The target was a DUF4326 domain-containing protein, possibly represented here by just one domain. The site of interest was a helical surface flanked by the N-terminal segment and a loop, and the binder was a 125-residue nanobody (VHH). Every structure and binding outcome described here came from computation, not from measurement.

Target sequence: MIGRILNKHKDNITQDAVYIGRGSSWGNPFVIGKDGTRAEVVQKYYEWILQNEKLLSRLDELKGKDLVCFCSPQLCHGDVLLDLIYQ

Starting nanobody: QVQLVETGGGLVQTGGSLRLSCKASGRSLDDYTVGWFRQAPGKERDFVAKIFWAIGFTTYADSVKGRFTISRDNASNMVYLLMNNLKPEDTAVYYCAAGRYSRGAVLLPEFVDYWGQGTQVTVSS

Here is the predicted structure of the unmutated complex.
């Protein structure tokens, strides 16, 4: 089962969904505008998490669950997490 | 609507190289993962490689790592698959595919939004 990326303001949130936005361990530390465009901050997140062995070791916590943020359906760090979990 | 058209397939000897091209048209691909699948006779479509269009990050199936390279040209809306050191088991119809972010970015066949018509690659002994 592959989880979706849900928008907290737009979607019905499933019971087991995991919040991945700011304030969570999974949040993108790079800020659109300050650290680059949307694409650039997502790329920075990808590079950053690949060096973060603690978070990488926790990816199984997300497997099979919907992920919640404010960004879907636009490109976001949630797409990176899905890629790492299921590829 | 996104339309995908593959070219570059053909017959090649074991150990040879081939470059597939996929022309994408219709809309901006900034919200898409684009990639390649292949289907051998009697088998399901298997993931080969993908690229996150906006950032250029690539992922490969284990069976092709080190031999295949996916790339894109943003200006021409082209996706390429360079296939080196080809083996008979690489024989398949190769499909260009695009999936919109959220669930489609994983590029599982059931979540692909757009498919090309496919191009045949045959690797002879």
């Amino acid at each position: 089962m592959i989880g979706r990326i849900l928008n907290k303001h737009k979607d019905n949130i499933t019971q087991d969904a995991v919040y991945i936005g700011r304030g969570s361990s999974w949040g993108n530390p790079f800020v659109i505008g300050k650290d680059g465009t949307r694409a650039e901050v997502v790329q920075k997140y990808y590079e950053w998490i690949l060096q973060n062995e603690k978070l990488l070791s926790r990816l199984d916590e997300l497997k099979g669950k919907d992920l919640v943020c404010f960004c879907s359906p636009q490109l976001c760090h949630g797409d990176v997490l899905l890629d790492l979990i299921y590829q | 609507q996104v339309q995908l058209v593959e070219t570059g397939g053909g017959l090649v000897q074991t150990g040879g190289s081939l470059r597939l091209s996929c022309k994408a048209s219709g809309r901006s691909l900034d919200d898409y993962t684009v990639g390649w699948f292949r289907q051998a006779p009697g088998k399901e479509r298997d993931f080969v490689a993908k690229i996150f269009w906006a950032i250029g990050f690539t992922t490969y199936a284990d069976s092709v790592k080190g031999r295949f390279t996916i790339s894109r040209d943003n200006a021409s809306n082209m996706v390429y698959l360079l296939m080196n050191n080809l083996k008979p088991e690489d024989t398949a119809v190769y499909y260009c595919a695009a999936g919109r972010y959220s669930r489609g970015a994983v590029l599982l066949p059931e979540f692909v939004d757009y498919w090309g018509q496919g191009t045949q690659v045959t690797v002879s002994s």

Target residues at the site included Ala39, Val42, Gln43, Tyr46, Leu50, Asp79, Leu82, Asp83 and Tyr86 in helices, Ile5 in a strand, and Met1 to Arg4, Pro73 to Leu75 and Gln87 in loops. Nanobody numbering is sequential and follows no antibody scheme.

Each candidate was made from and compared with the parent sequence, meaning the best design up to that point. The first parent was the starting nanobody, which could not be placed reliably on the target.

## Candidate 1: p.Ala54Val

The replacement p.Ala54Val in CDR2 was predicted to be tolerated, with little change either way. Valine added some hydrophobic bulk, but the binding mode remained uncertain, so no contacts could be assigned. The parent sequence was kept.

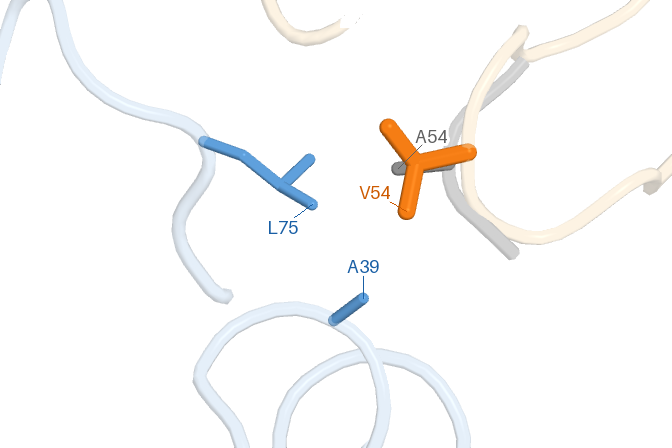
Close-up of p.Ala54Val with target Ala39 and Leu75, showing the old side chain in gray, the new one in orange and target residues in blue. Here and below, any dashes link polar atoms that lie close in one sampled model; the text goes by what most predictions agree on, which may be fewer bonds.

## Candidate 2: p.Tyr101Arg

With p.Tyr101Arg in CDR3, the nanobody was predicted to bind more tightly, and this became the parent sequence. The complex now had a defined arrangement, in which Arg101 lay against target Asp79, formed a salt bridge with it and hydrogen-bonded to the backbone of target Pro73. A long, positively charged side chain probably suited this spot because it could serve both a carboxylate and a nearby backbone carbonyl.

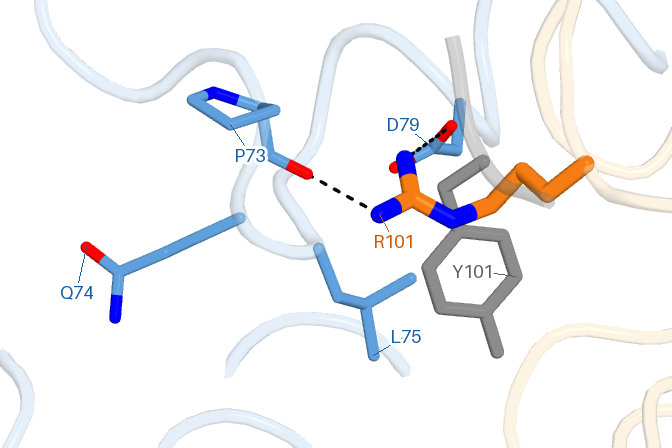
The p.Tyr101Arg replacement beside target Pro73, Gln74, Leu75 and Asp79.

## Candidate 3: p.Arg100Ile

Next door in CDR3, p.Arg100Ile was predicted to be damaging. Arg100 had made no consistent contact with the target, yet the isoleucine variant could not be placed reliably. The contacts did not explain this, although an effect on loop shape was possible.

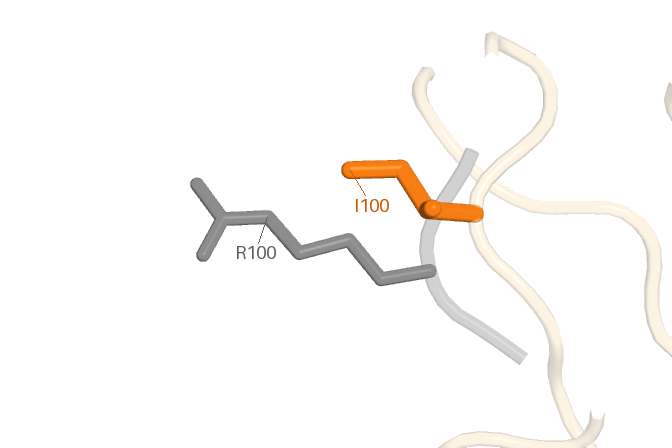
Close-up of p.Arg100Ile, with no target residue near enough to be drawn.

## Candidate 4: p.Phe111Arg

The CDR3 variant p.Phe111Arg was predicted to bind more weakly. Phe111 had rested against target Ile2, and with arginine there the binding mode became uncertain. A flexible, charged side chain was probably a poor substitute for a ring beside this hydrophobic residue.

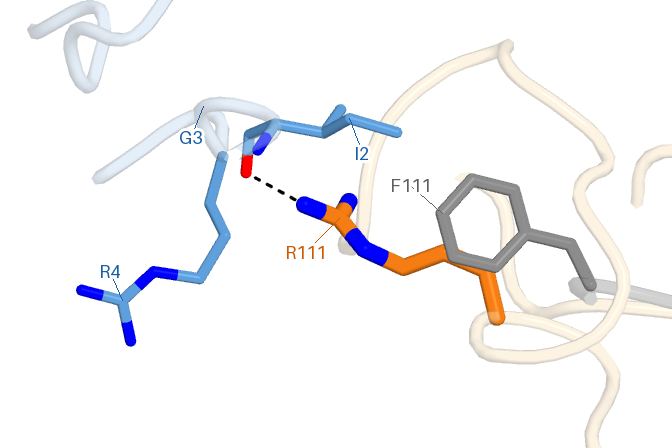
Position 111 in p.Phe111Arg, with target Ile2, Gly3 and Arg4.

## Candidate 5: p.Leu107Ile

The replacement p.Leu107Ile, also in CDR3, was predicted to be damaging. Leu107 had hydrogen-bonded through its backbone to target Gln87, whereas the variant had no dependable placement. Isoleucine has the same backbone groups, but its branch close to the main chain may have disturbed the loop.

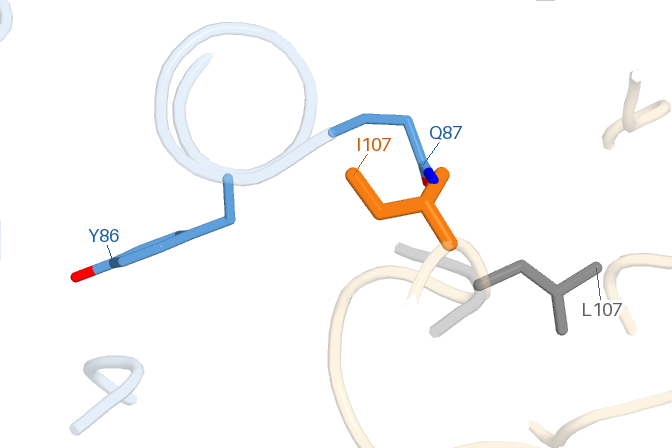
The p.Leu107Ile variant laid onto the parent's pose, near target Tyr86 and Gln87.

## Candidate 6: p.Arg103Tyr

In CDR3, p.Arg103Tyr was predicted to be tolerated and left the parent sequence in place. Arg103 had hydrogen-bonded to the backbone of target Ile2 and packed against Ile2 and Arg4, while Tyr103 only grazed target Leu82. Removing a positive charge from beside Arg4 may have offset the lost contacts.

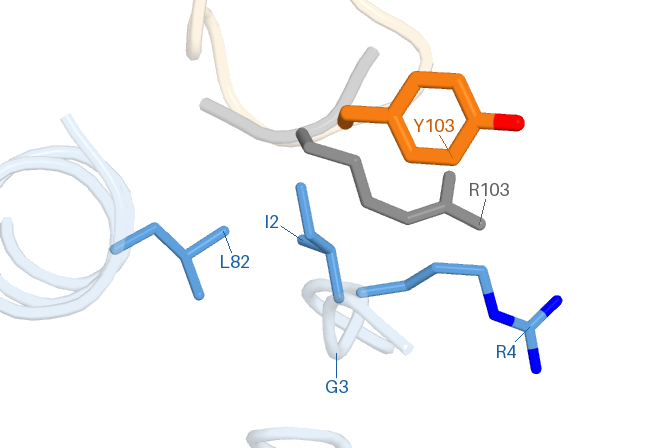
Close-up of p.Arg103Tyr among target Ile2, Gly3, Arg4 and Leu82.

## Candidate 7: p.Lys50Asn

A nanobody carrying p.Lys50Asn in CDR2 was predicted to bind much more weakly. Lys50 had formed a salt bridge with target Asp83, and had both touched and hydrogen-bonded to target Gln87. With the shorter, neutral asparagine, no clear binding mode emerged, suggesting that lysine's reach and charge had helped to locate the nanobody.

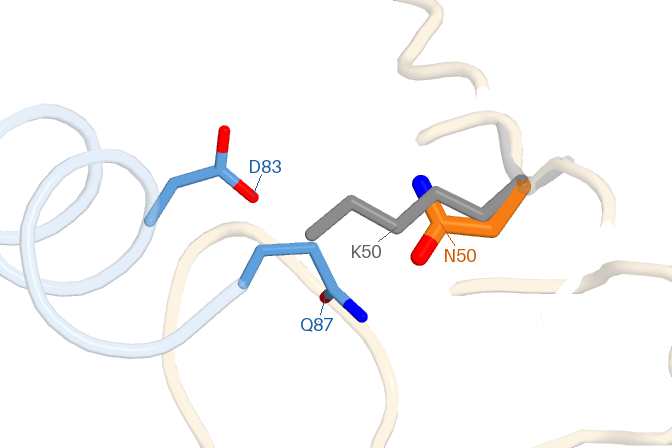
The p.Lys50Asn variant superposed on the parent's pose, with target Asp83 and Gln87.

## Candidate 8: p.Arg101Gly

Removing the side chain with p.Arg101Gly was predicted to be damaging. Glycine could supply neither the salt bridge to target Asp79 nor the side-chain hydrogen bond to Pro73, and the complex was again poorly defined. This suggested that the earlier gain came from arginine itself and not simply from losing tyrosine.

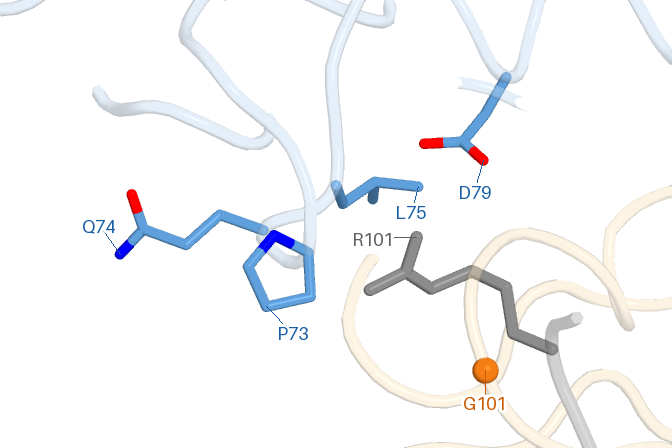
Position 101 in p.Arg101Gly, with target Pro73, Gln74, Leu75 and Asp79.

## Candidate 9: p.Phe57Arg

The CDR2 replacement p.Phe57Arg was predicted to be strongly advantageous and was carried forward. Both the old and new side chains lay against target Tyr46, so the contact changes were elsewhere. Nanobody Phe52 now packed against target Asp79, and Arg101 reached target Gln74, touching it and hydrogen-bonding to its backbone. Lys50 and Leu107 lost their links to target Gln87.

Arginine can form a cation–π interaction with tyrosine, and its charge may have suited the neighbouring acidic surface. The local contacts alone did not account for so large a gain.

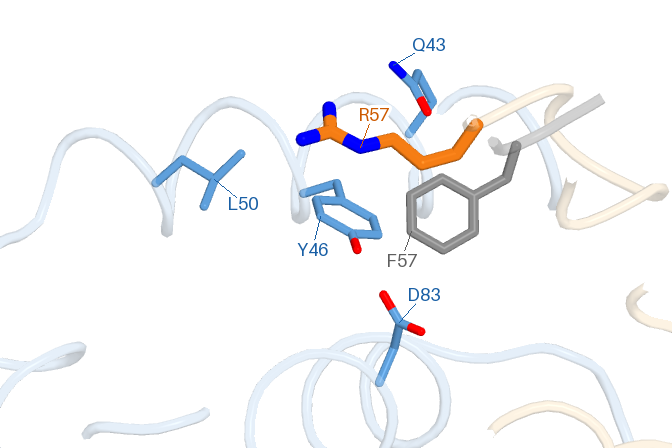
Close-up of p.Phe57Arg with target Gln43, Tyr46, Leu50 and Asp83.

## Candidate 10: p.Arg103Val

On the new parent sequence, p.Arg103Val was predicted to bind much more weakly. Valine only brushed target Ile2 and Leu82, giving up arginine's backbone hydrogen bond and packing. Nanobody Ser102 also lost its contact with target Ile5 and its hydrogen bond to Asp79. Since tyrosine had been tolerated, albeit in an earlier parent, size may have mattered more than charge.

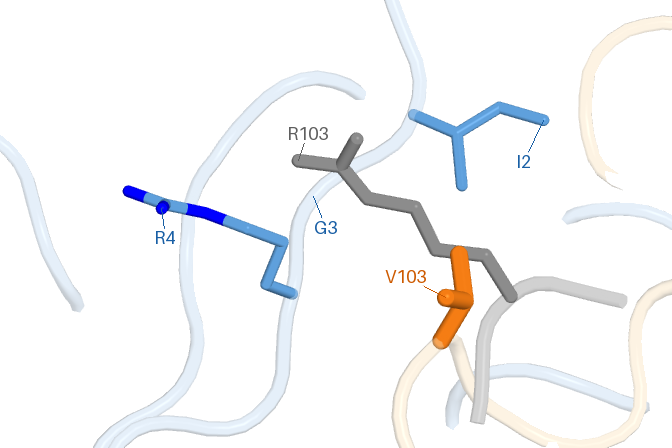
The p.Arg103Val replacement beside target Ile2, Gly3 and Arg4.

## Candidate 11: p.Phe111Ser

The replacement p.Phe111Ser was predicted to be severely damaging. The small serine made only marginal contact with target Ile2. Nanobody Ser102 lost its links to Ile5 and Asp79, and Arg103 no longer packed against Arg4, although Ala105 gained contact with target Asp83. The ring had probably supported this stretch of CDR3 as well as covering Ile2.

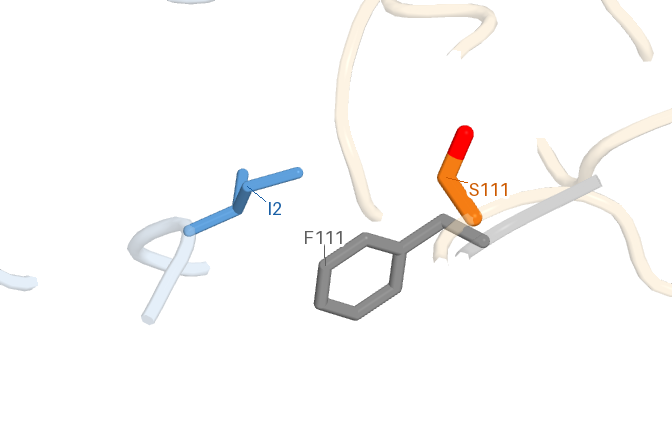
Close-up of p.Phe111Ser next to target Ile2.

## Candidate 12: p.Phe111Leu

With p.Phe111Leu, the nanobody was predicted to bind far more weakly. Leucine still packed against target Ile2, but Ser102 again lost its contacts with Ile5 and Asp79, and Arg101 stopped packing against target Gln74. Hydrophobicity alone therefore seemed insufficient, and the size and flat shape of an aromatic ring probably counted.

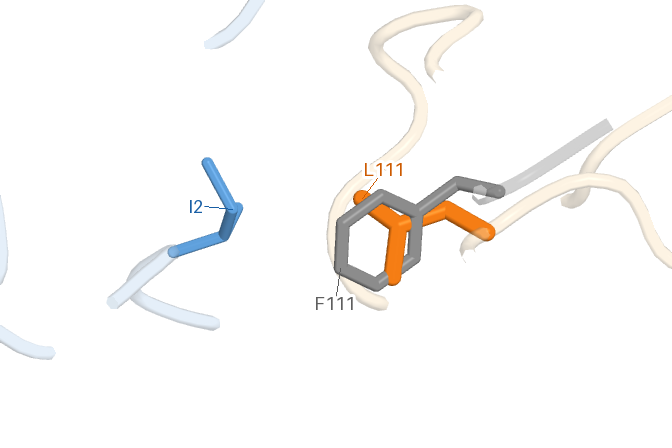
Position 111 in p.Phe111Leu, with target Ile2.

## Candidate 13: p.Val106Glu

In CDR3, p.Val106Glu was predicted to be highly damaging. Val106 had nestled against target Ile2, Leu82 and Tyr86, whereas glutamate only skimmed Ile2 and Tyr86. Burying a carboxylate in this hydrophobic patch was probably too costly.

The nanobody also shifted, breaking the salt bridge from Lys50 to target Asp83 and the packing of Ile55 on target Ala39 and Arg101 on Gln74. New CDR2 contacts with Tyr46 and Asp83 did not compensate.

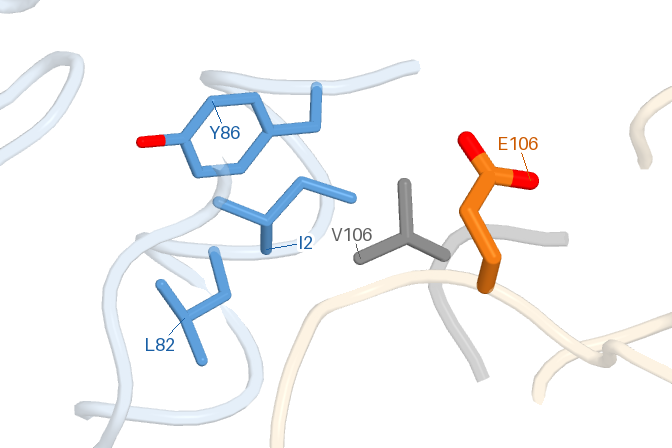
Close-up of p.Val106Glu among target Ile2, Leu82 and Tyr86.

## Candidate 14: p.Lys50Arg

The p.Lys50Arg candidate was predicted to bind much more weakly. Arginine preserved the salt bridge with target Asp83, but Ser102 lost its contacts with Ile5 and Asp79, and Arg103 lost its hydrogen bond to the Ile2 backbone. The bulkier head group may have crowded CDR3. Taken with the asparagine result, this pointed to a need for both lysine's charge and its slim shape.

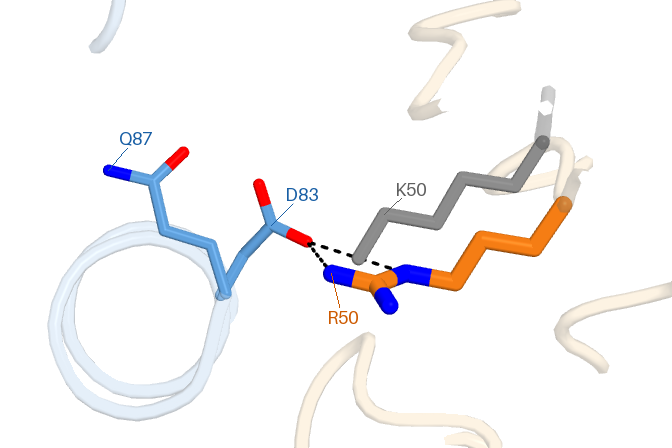
The p.Lys50Arg replacement with target Asp83 and Gln87.

## Candidate 15: p.Arg101Ile

The replacement p.Arg101Ile was predicted to be very damaging. Isoleucine still touched target Asp79, but lacked the salt bridge, the hydrogen bonds to the Pro73 and Gln74 backbone, and the packing against Gln74 and Leu75. The nanobody moved, gaining CDR2 contacts with target Tyr46, Val80 and Asp83 while Ile55 left Ala39 and Ser102 left Ile5 and Asp79. Nonpolar bulk apparently could not replace arginine's polar network.

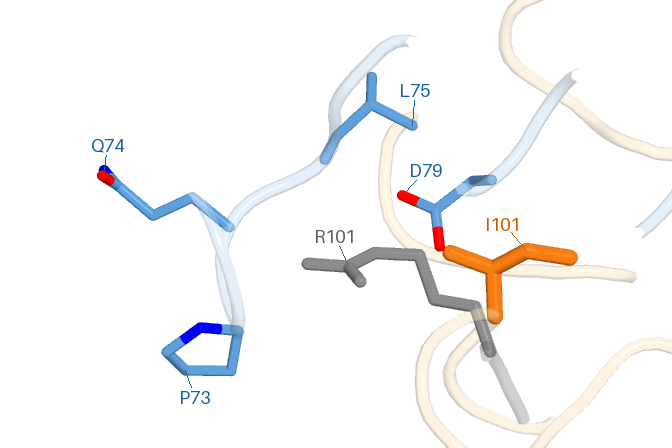
Close-up of p.Arg101Ile with target Pro73, Gln74, Leu75 and Asp79.

## Candidate 16: p.Phe111Tyr

A nanobody with p.Phe111Tyr was predicted to bind more tightly and became the parent sequence. Tyrosine maintained the packing against target Ile2 and added a hydrogen bond to its backbone. Unlike arginine, serine and leucine, it retained the aromatic ring, and its hydroxyl probably supplied the gain.

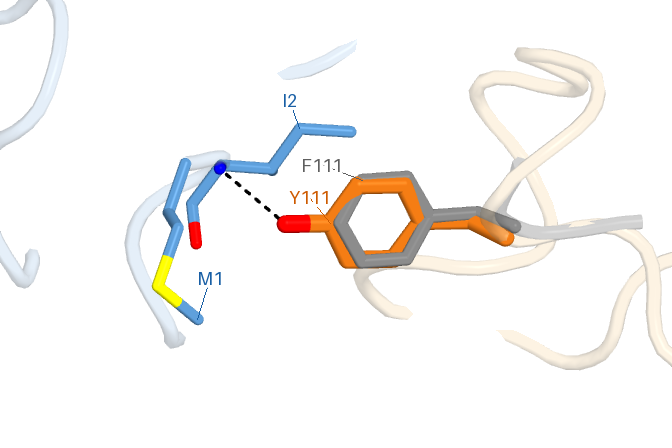
Position 111 in p.Phe111Tyr, beside target Met1 and Ile2.

## Candidate 17: p.Arg103Val

Repeated with Tyr111 present, p.Arg103Val was predicted to be severely damaging. Valine kept no consistent target contact in place of arginine's interactions with Ile2 and Arg4. Nanobody Val106 lost touch with target Leu82, and Tyr111 lost its hydrogen bond to Ile2. A short side chain again seemed to unsettle other CDR3 contacts.

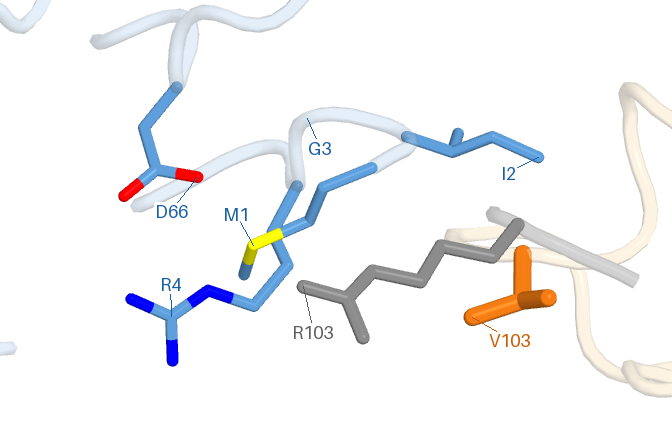
Close-up of p.Arg103Val with target Met1, Ile2, Gly3, Arg4 and Asp66.

## Candidate 18: p.Trp53Ile

The CDR2 variant p.Trp53Ile was predicted to bind more weakly. Neither residue contacted the target consistently, yet the nanobody shifted. Nanobody Asp31 met target Leu75 and Phe52 met Val80 and Asp83, while Lys50 lost its salt bridge, Ile55 left Ala39 and Arg101 lost its hydrogen bond to Pro73. Tryptophan may have acted indirectly by supporting the loops.

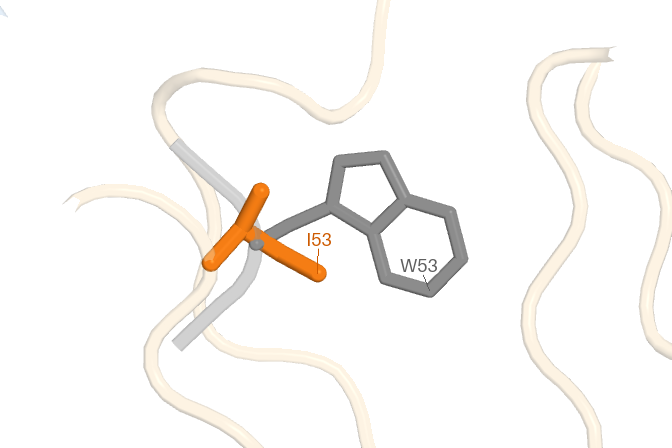
Close-up of p.Trp53Ile, with no target residue within drawing range.

## Resulting design

The best design was candidate 16, carrying p.Phe57Arg/p.Tyr101Arg/p.Phe111Tyr. It was predicted to bind far more tightly than the starting nanobody, with a confidently modelled interface.

Final nanobody: QVQLVETGGGLVQTGGSLRLSCKASGRSLDDYTVGWFRQAPGKERDFVAKIFWAIGRTTYADSVKGRFTISRDNASNMVYLLMNNLKPEDTAVYYCAAGRRSRGAVLLPEYVDYWGQGTQVTVSS

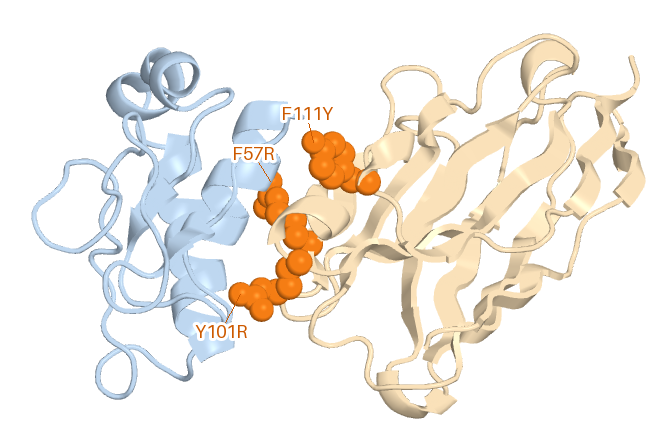
The whole final complex, with the target in pale blue, the nanobody in pale orange and side chains that differ from the start as orange spheres.

## What the predictions favored

At the target's acidic residues, the predictions favored particular positive side chains: lysine at nanobody position 50 for Asp83, and arginine at 101 for Asp79 and the Pro73–Gln74 backbone. Nanobody Ser102 bridged Asp79 and Ile5. In CDR2, arginine at 57 was preferred to phenylalanine against target Tyr46. Ile55 covered target Ala39, Val42, Gln43 and Tyr46, and Phe52 lay on Leu75 and Asp79, though neither was varied.

Around target Ile2, the predictions favored nonpolar packing from nanobody Val106 and Leu108, an aromatic ring at 111, preferably tyrosine, and a large side chain at 103. They disfavored a negative charge at 106, valine at 103, non-aromatic residues at 111, and the alternatives tried at 50 and 101. Isoleucine in place of Trp53, Arg100 or Leu107 was also predicted to be damaging, so neither a conservative replacement nor a side chain lacking target contacts could be assumed safe.